# Binding the Charged Helix and Strand of a YbaB/EbfC Protein

How does an antibody grip a surface that water already solvates so well? Our target, a nucleoid-associated protein of the YbaB/EbfC family from bacterial candidate phyla, presents glutamates along a helix and the following strand, with arginines and lysines close by. Covering such charges costs energy unless the binder offers them new partners.

The target sequence is: MFDKAKKMWQAQSTAKRVQKELRELEFEGVELGGKVRVVVNGEQKVQTIDIAEELLTPSEKESLERFLKQAITSAITKSQQAAAQKMKSVAGELGLNI

We start from this antibody Fv: VH: EVQLVESGAEVKKPGSSVKVSCKASGDIFSSFIISWVRQAPGQGLEWMGGINTLLDITNYAQKFQGRVTITADESTSTAYMELSSLRSEDTAVYYCARSRLIQSGNEFMFSALYVWGQGTTVTVSS VL: QSALTQPASVSGSLGQSVTISCTGSSSDIGDLYYVSWYQQHPGKAPNLMIYDATRQSGVSNRFSGSKSGNTASLTISGLQAEDEADYYCSSIVNLYKPVFGGGTKLTVL

In silico complex, binder last:
Amino acid sequence: MFDKAKKMWQAQSTAKRVQKELRELEFEGVELGGKVRVVVNGEQKVQTIDIAEELLTPSEKESLERFLKQAITSAITKSQQAAAQKMKSVAGELGLNI
Amino acid sequence: EVQLVESGAEVKKPGSSVKVSCKASGDIFSSFIISWVRQAPGQGLEWMGGINTLLDITNYAQKFQGRVTITADESTSTAYMELSSLRSEDTAVYYCARSRLIQSGNEFMFSALYVWGQGTTVTVSS
Amino acid sequence: QSALTQPASVSGSLGQSVTISCTGSSSDIGDLYYVSWYQQHPGKAPNLMIYDATRQSGVSNRFSGSKSGNTASLTISGLQAEDEADYYCSSIVNLYKPVFGGGTKLTVL
């Protein structure tokens, strides 16, 4: 009874720590020399979308849509790689029982 | 809540070195993101460098390149900043701060210094 | 000489609003990115108030940040006595390491 509860508490504590560490890592996708910038964190939550004002016209619509997708995809890919690296590190800390 | 506790005040002679410690307590992280910032008397804030142990990143401000060394010991939740070849203008309060790390391409940037140590006063005089 | 220029001081009366500017010092600086604002009371460590236009936990909604091009602004509305402090901006400029502005002393009249 107590051993099972202790292991559950340790798993919950580890999960909370990992979540906090991933929030501190941010990943930027940048296009058009910085005129399109997207930031996600290590939990893949969008933190920032920054679009230069000159891209906010009807004539720029298709360009903006294309580069925004590219920026988002780049940021998410880096976030996924970092999260995978963190989970590998956590498996080592727990003695590979994950 | 994370707290950062720095080592005590130091009085140093010109030409020597100082090593300031920064111990994290409260929440325990398996990796560190710590920046070091100094403030000379009556002056503003100056970023010196930062470290992250998960991505194996250490960055220094150009002004301090060659004189500063930033390290961390994950087992004790402690970061260190060592400044060598001390001069009187190095007299300042030295802060450590927990920060965020931003990756853009192959570049890594430290920002959002959201938890600060209490500061370590270093006085350089003969 | 800081890469980010702030006014040395600003003042305002209780209940009024003030704005503190933060501007790249030269054309080489370019646009400001990841702008942060720190409040520092005498003898204390700085405290992060705003990061990238987002207020940090526990920060009053009287504080707001904005940016346009090479200039960022911190606006404090409904001034209170405890707002009297030094304020620093920080930015990443053109993938440069973090830089701080020179600081602004806010006096509440």

No experiment enters this story: both structures and binding outcomes are computed predictions. Binder residues carry HC for the heavy chain or LC for the light chain, numbered sequentially along each, and unprefixed residues belong to the target. In each round, a script makes substitutions in the working design, meaning the best one so far.

## The helix and its glutamates

We begin with HC S30E. In the first heavy-chain loop, HC Ser30 hydrogen-bonds to Arg17 and Glu21. With the starting design as reference, predicted affinity is maintained. The glutamate only grazes those residues, and attraction to one may offset repulsion from the other. We keep the serine.

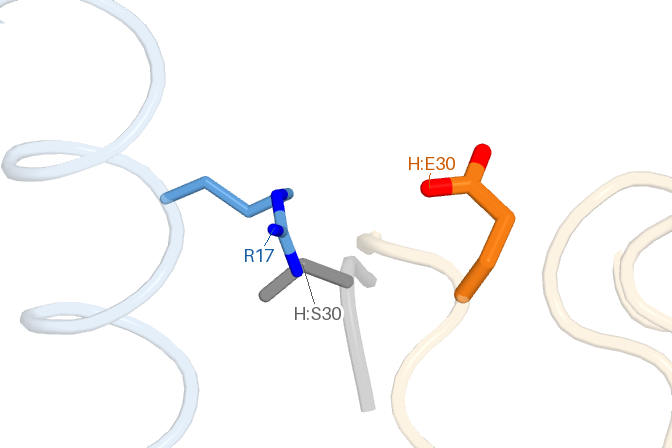
HC S30E near target Arg17, with the old binder laid onto the new pose, the old side chain gray, the new one orange and target residues blue. These views use one predicted model apiece and draw its polar contacts as dashes; the description keeps to bonds found in a majority of the models.

Round 2 is HC R98N, in the third heavy-chain loop, where HC Arg98 forms a salt bridge with Glu24. The predicted effect on binding is a large reduction, and the variant cannot be reliably placed on the target. Asparagine probably lacks both the reach and the charge to serve Glu24, so arginine stays.

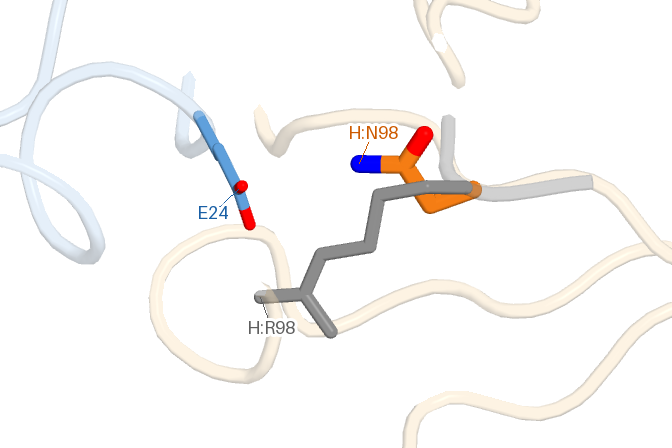
HC R98N beside target Glu24, overlaid on the earlier pose.

## The strands facing the light chain

Round 3 brings LC Y33N, replacing a ring that rests against Arg37. Judged against the working design, the variant shows a predicted loss in affinity. No dependable bound structure emerges, though losing that packing is a plausible cost in this setting. We retain the tyrosine.

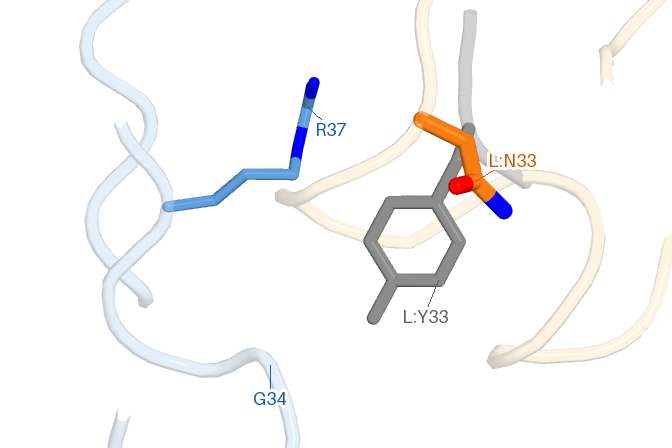
LC Y33N near target Gly34 and Arg37, overlaid on the earlier pose.

Round 4 combines HC S104F, HC Y114H and LC Y34F. HC Ser104 hydrogen-bonds to Glu28, HC Tyr114 to Glu24, and LC Tyr34 to Glu28 and Arg37 while also touching Val39. With these substitutions, the modelled interaction is severely undermined and its geometry uncertain. Removing the hydroxyls together may leave charges poorly partnered, but we cannot single one out. None goes forward.

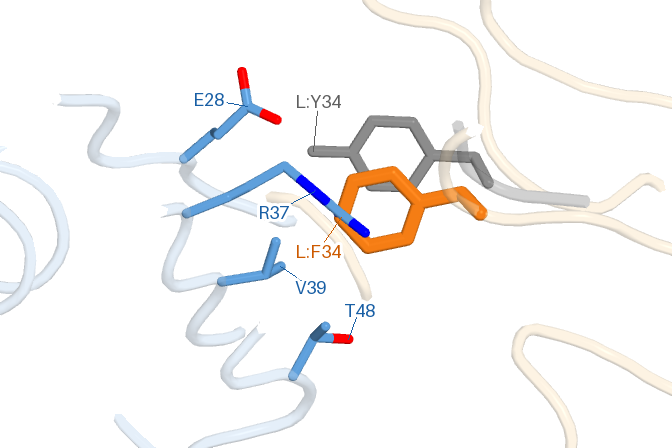
LC Y34F among target Glu28, Arg37, Val39 and Thr48, overlaid on the earlier pose.

Round 5 tries HC I28W, HC I33R and LC D52A. HC Ile28 skims Arg17 and Glu21, HC Ile33 leans on Glu24, and LC Asp52 pairs with Arg37 and hydrogen-bonds to Thr48. The predicted binding outcome is a heavy loss, with no trustworthy pose. Crowding at the helix or the missing aspartate could each contribute, and we discard the set.

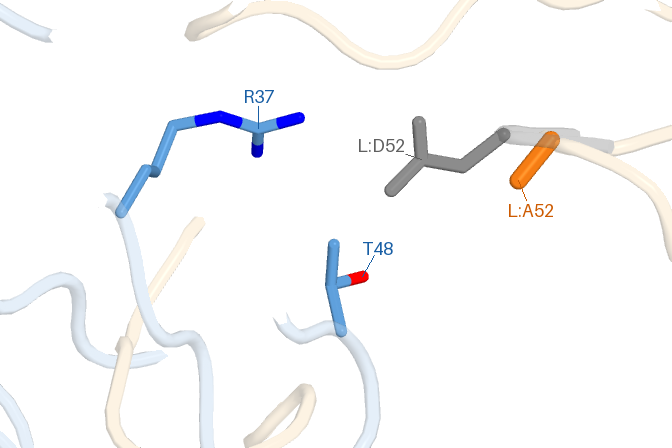
LC D52A near target Arg37 and Thr48, overlaid on the earlier pose.

Round 6 is LC Y34V alone, removing the tyrosine that contacts Glu28, Arg37 and Val39. Predicted affinity holds about level. Valine only brushes Arg37, but LC Tyr33 now hydrogen-bonds to Glu28 and HC Ile102 meets Val39. The neighbours appear to cover the vacancy. Without a gain, the working design stands.

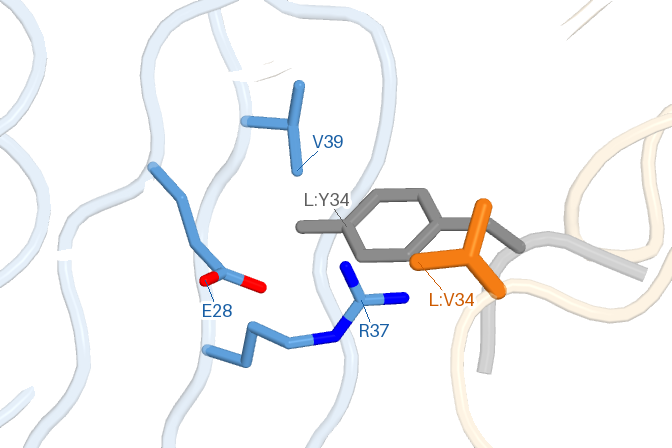
LC Y34V with target Glu28, Arg37 and Val39.

Round 7 tests LC Y34M against the same tyrosine and its contacts. The computed effect on binding is neutral. Methionine lightly touches Glu26 and Arg37, and HC Phe29 loses contact with Glu21. We keep LC Tyr34, but notice how a well-connected residue can seem dispensable, perhaps because its hydrogen bonds merely replace bonds to water.

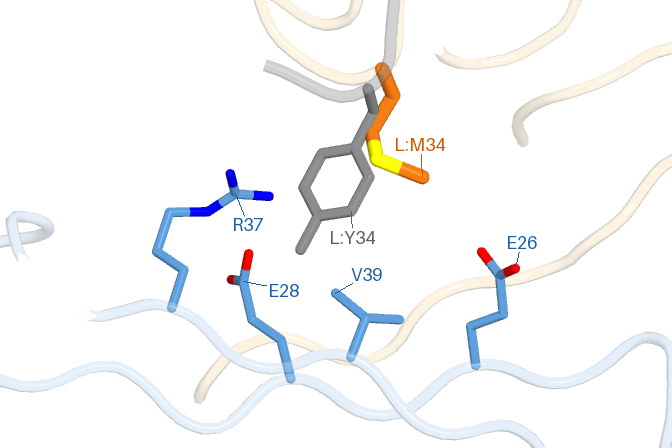
LC Y34M with target Glu26, Glu28, Arg37 and Val39.

## Around Glu26 and the strand edge

Round 8 introduces HC A112R, at an alanine with no persistent target contact. This variant shows a predicted gain in affinity and becomes the working design. The arginine forms a salt bridge with Glu26, which gives up its hydrogen bond to LC Tyr51. Meanwhile, Arg37 loses both its bridge to LC Asp52 and its like-charge encounter with LC Lys67. Bringing a long, positive side chain to an acidic strand is the likely benefit.

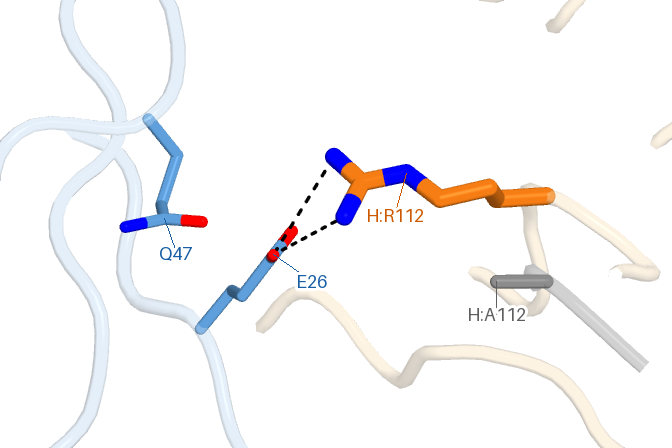
HC A112R with target Glu26 and Gln47.

Round 9 makes HC S30F, HC S104G and HC G105L. HC Ser30 hydrogen-bonds to Arg17 and Glu21, HC Ser104 to Glu28, and HC Gly105 just reaches Lys78. Under these substitutions, the predicted interaction is badly weakened, and no clear placement emerges. Lost hydrogen bonds could matter, as could reshaping the loop by shifting its glycine. We adopt none of them.

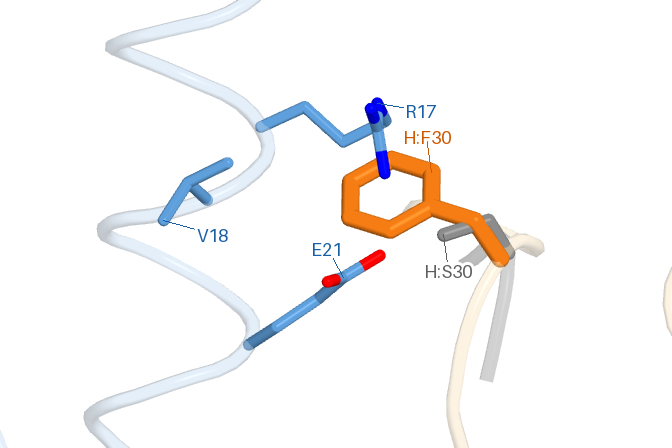
HC S30F near target Arg17, Val18 and Glu21, overlaid on the earlier pose.

Round 10, HC R112I, replaces the arginine paired with Glu26. Compared with the working design, the predicted outcome is a loss. Isoleucine scarcely reaches Glu26, while HC Phe29 stops packing against Lys20 and HC Arg100 against Glu24. With both alanine and isoleucine trailing arginine, charge and reach seem more useful here than hydrophobic bulk. Arginine remains.

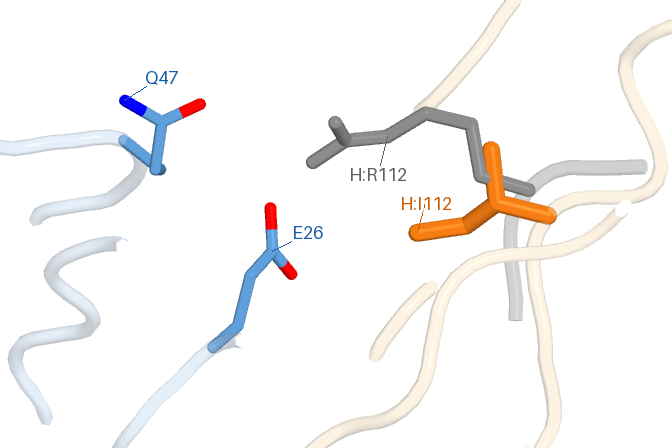
HC R112I with target Glu26 and Gln47.

## Leu25 and the neighbouring helices

Round 11 is HC L54F, in the second heavy-chain loop, where leucine lies against Leu25 and Lys86. Predicted affinity increases, and we carry the substitution forward. Phenylalanine keeps those contacts and adds Val18, Glu21 and Leu22, suggesting that the broader ring better covers a nonpolar patch. The gain comes even though HC Arg112 loses its bridge to Glu26 and HC Tyr114 its hydrogen bond to Glu24.

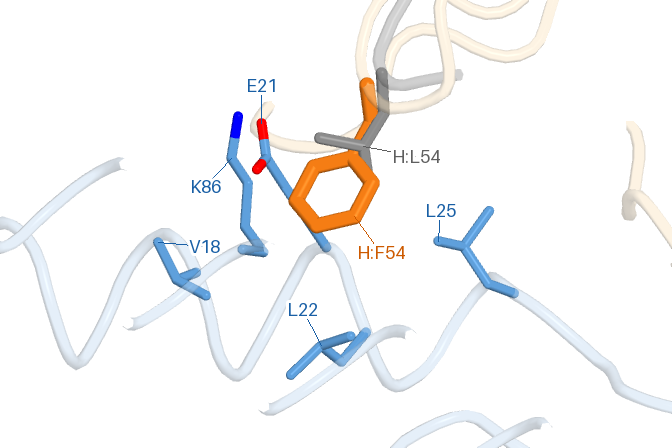
HC L54F among target Val18, Glu21, Leu22, Leu25 and Lys86.

Round 12 combines HC S31L, HC L55I and HC R98S. HC Ser31 sits against Glu21 and Glu24, HC Leu55 touches Leu25, and HC Arg98 pairs with Glu24. The predicted effect is a steep reduction in binding, with no reliable structure to inspect. Round 2 makes the missing arginine a suspect, although the other substitutions may contribute. The working design is unchanged.

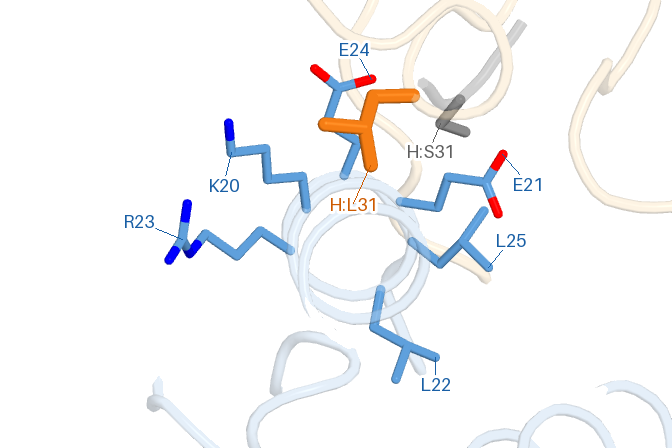
HC S31L beside target Lys20 through Leu25, overlaid on the earlier pose.

## From the strand backbone to Arg37

Round 13 tries HC S30L, HC Q103T and HC R112K. At this point HC Ser30 grazes Glu21 and HC Arg112 has no stable contact. HC Gln103 lies against Phe27 and makes backbone-to-backbone hydrogen bonds with Glu26 and Glu28. The variant shows a large predicted loss in affinity, and we drop it.

Yet threonine preserves the glutamine's contacts, lysine is likewise unengaged, HC Leu30 meets Glu24, and HC Arg100 gains a salt bridge to Glu24. These contacts do not explain the loss.

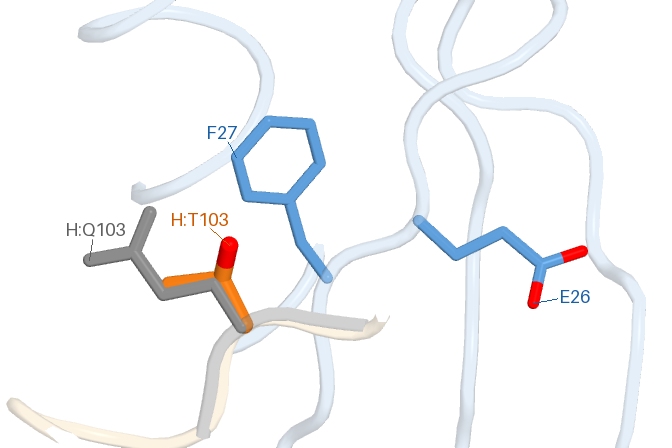
HC Q103T with target Glu26 and Phe27.

Round 14 revisits LC Y34M, with the tyrosine now hydrogen-bonding to Glu28 and touching Val39. The modelled interaction is essentially undisturbed. Methionine hardly meets Glu28, but LC Tyr33 takes over the hydrogen bond. HC Arg112 and HC Tyr114 recover their bonds to Glu26 and Glu24, while LC Asp52 lets go of Thr48. These exchanges apparently balance, and we keep the tyrosine.

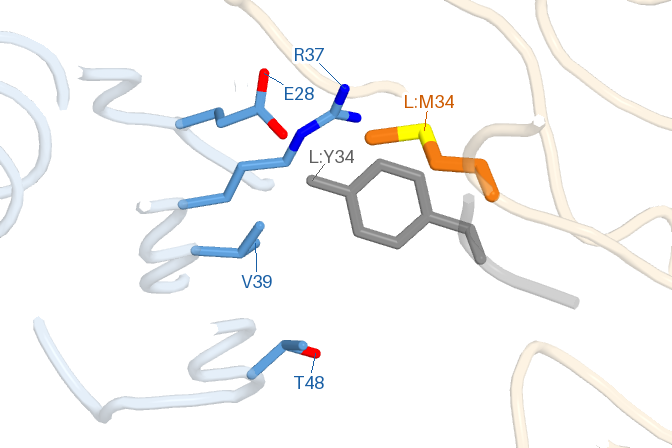
LC Y34M with target Glu28, Arg37, Val39 and Thr48.

Round 15 brings HC I33V, HC R98Y and LC Y33D. HC Ile33 packs against Glu24, HC Arg98 bridges to it, and LC Tyr33 rests on Arg37. The predicted binding outcome is a loss. LC Asp33 forms a salt bridge with Arg37 but sits near the negative Asp50, and LC Lys67 again approaches Arg37. HC Val33 only skims Leu25, and HC Tyr98 finds no lasting partner. Losing the Glu24 contacts, together with those repulsions, plausibly outweighs the new bridge. We leave the set behind.

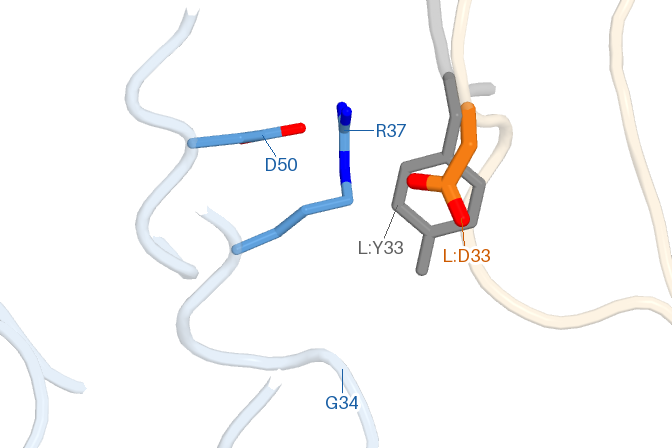
LC Y33D with target Gly34, Arg37 and Asp50.

## Where the helix runs into the strand

Round 16 makes HC S30D, HC S31Y and HC S104H. HC Ser30 brushes Glu21, HC Ser31 contacts Glu21 and Glu24, and HC Ser104 packs and hydrogen-bonds with Glu28. Predicted affinity decreases sharply, so the serines stay.

The structure nevertheless looks well connected. HC Asp30 pairs with Arg17, HC Tyr31 engages Arg17 and Glu21, and HC His104 keeps the Glu28 hydrogen bond, though not the packing. The contacts offer no clear explanation; the cost of stripping water from polar groups is one possibility.

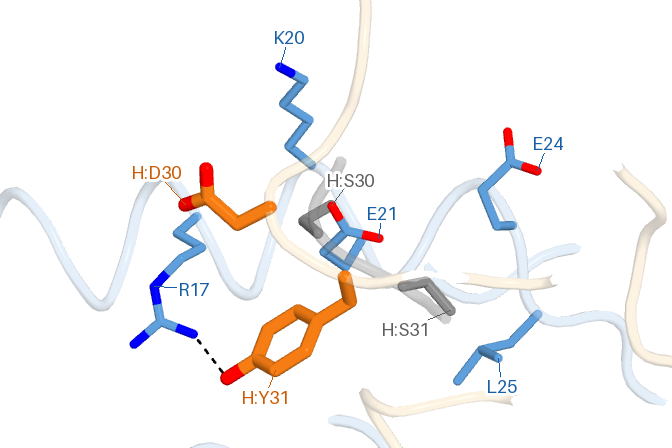
HC S31Y and HC S30D with target Arg17, Lys20, Glu21, Glu24 and Leu25.

Round 17 combines HC R100K, HC L101R and HC Y114N. HC Arg100 lies across Glu24 and Glu26, HC Leu101 touches Leu25 and bonds backbone to backbone with Glu26, and HC Tyr114 grazes Glu24. The computed effect on binding is a large reduction, leaving the bound arrangement unresolved. Placing a charge against nonpolar Leu25 may be costly, although nothing isolates that substitution. We keep the working design.

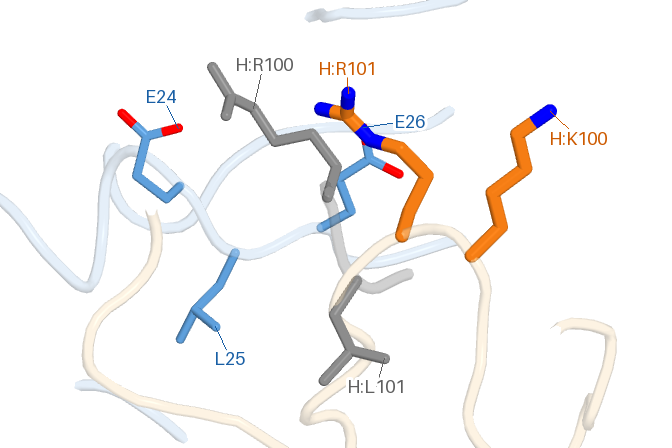
HC L101R and HC R100K near target Glu24, Leu25 and Glu26, overlaid on the earlier pose.

Round 18 tries HC T58V, HC R100Y and LC Y33N. HC Thr58 has no consistent target contact, HC Arg100 lies on Glu24 and Glu26, and LC Tyr33 leans on Arg37. The variant shows a predicted gain in affinity, and we adopt all three.

HC Tyr100 extends the packing to Arg23, LC Asn33 hydrogen-bonds to Arg37, and HC Val58 stays unengaged. HC Ser30 regains hydrogen bonds to Arg17 and Glu21, HC Leu101 recovers its backbone bond to Glu24, and HC Phe54 leaves Glu21. A neutral ring may suit the mixed charges around Arg23, but we cannot apportion the credit. Recall that LC Y33N alone is unfavourable in round 3: either its context matters, or its companions outweigh its cost.

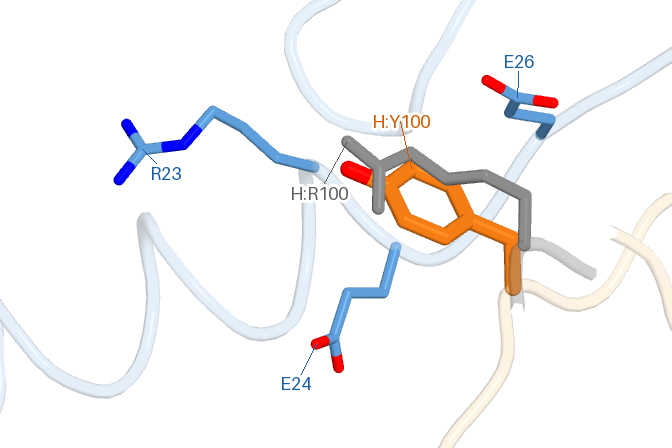
HC R100Y with target Arg23, Glu24 and Glu26.

## The interface as a whole

The best design carries HC L54F, HC T58V, HC R100Y, HC A112R and LC Y33N, and is predicted to bind far better than the start, with a confidently modelled interface.

Its sequence is: VH: EVQLVESGAEVKKPGSSVKVSCKASGDIFSSFIISWVRQAPGQGLEWMGGINTFLDIVNYAQKFQGRVTITADESTSTAYMELSSLRSEDTAVYYCARSYLIQSGNEFMFSRLYVWGQGTTVTVSS VL: QSALTQPASVSGSLGQSVTISCTGSSSDIGDLNYVSWYQQHPGKAPNLMIYDATRQSGVSNRFSGSKSGNTASLTISGLQAEDEADYYCSSIVNLYKPVFGGGTKLTVL

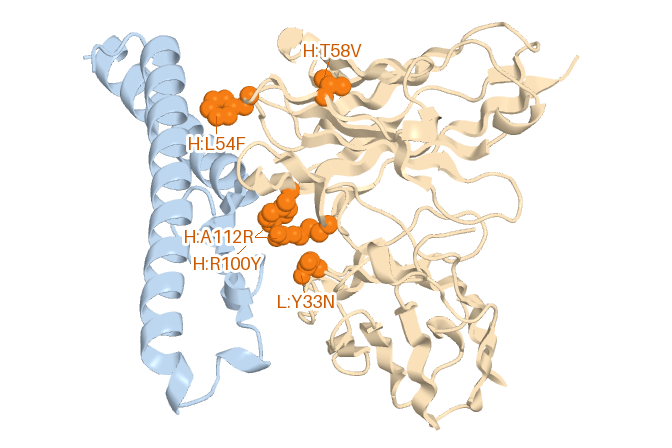
The final complex, with the target pale blue, the binder pale orange and side chains that differ from the start as orange spheres.

So what does this target want? The predictions favor long, positive side chains facing its glutamates: HC Arg98 for Glu24 and HC Arg112 for Glu26, although the latter bridge comes and goes between models. They also favor a broad hydrophobic ring, HC Phe54, against Leu25 and Lys86. Single substitutions support each of these choices.

At the centre of the modelled interface, HC Leu101 and HC Gln103 pair with the target backbone from Glu24 to Glu28. Combined substitutions suggest, less firmly, an aromatic at HC position 100, a nonpolar side chain at HC 101 and a small hydrogen-bonding one at HC 104. LC position 34 tolerates valine or methionine while LC Tyr33 is beside it, and HC position 30 tolerates glutamate.

The predictions argue against removing either arginine, and caution against changing several small polar contacts at once, putting a charge against Leu25 or bringing an acid near Asp50. Extra contacts alone do not guarantee a predicted gain. The favored binder partners Glu24 and Glu26, covers the nonpolar patch and preserves the backbone pairing along the strand.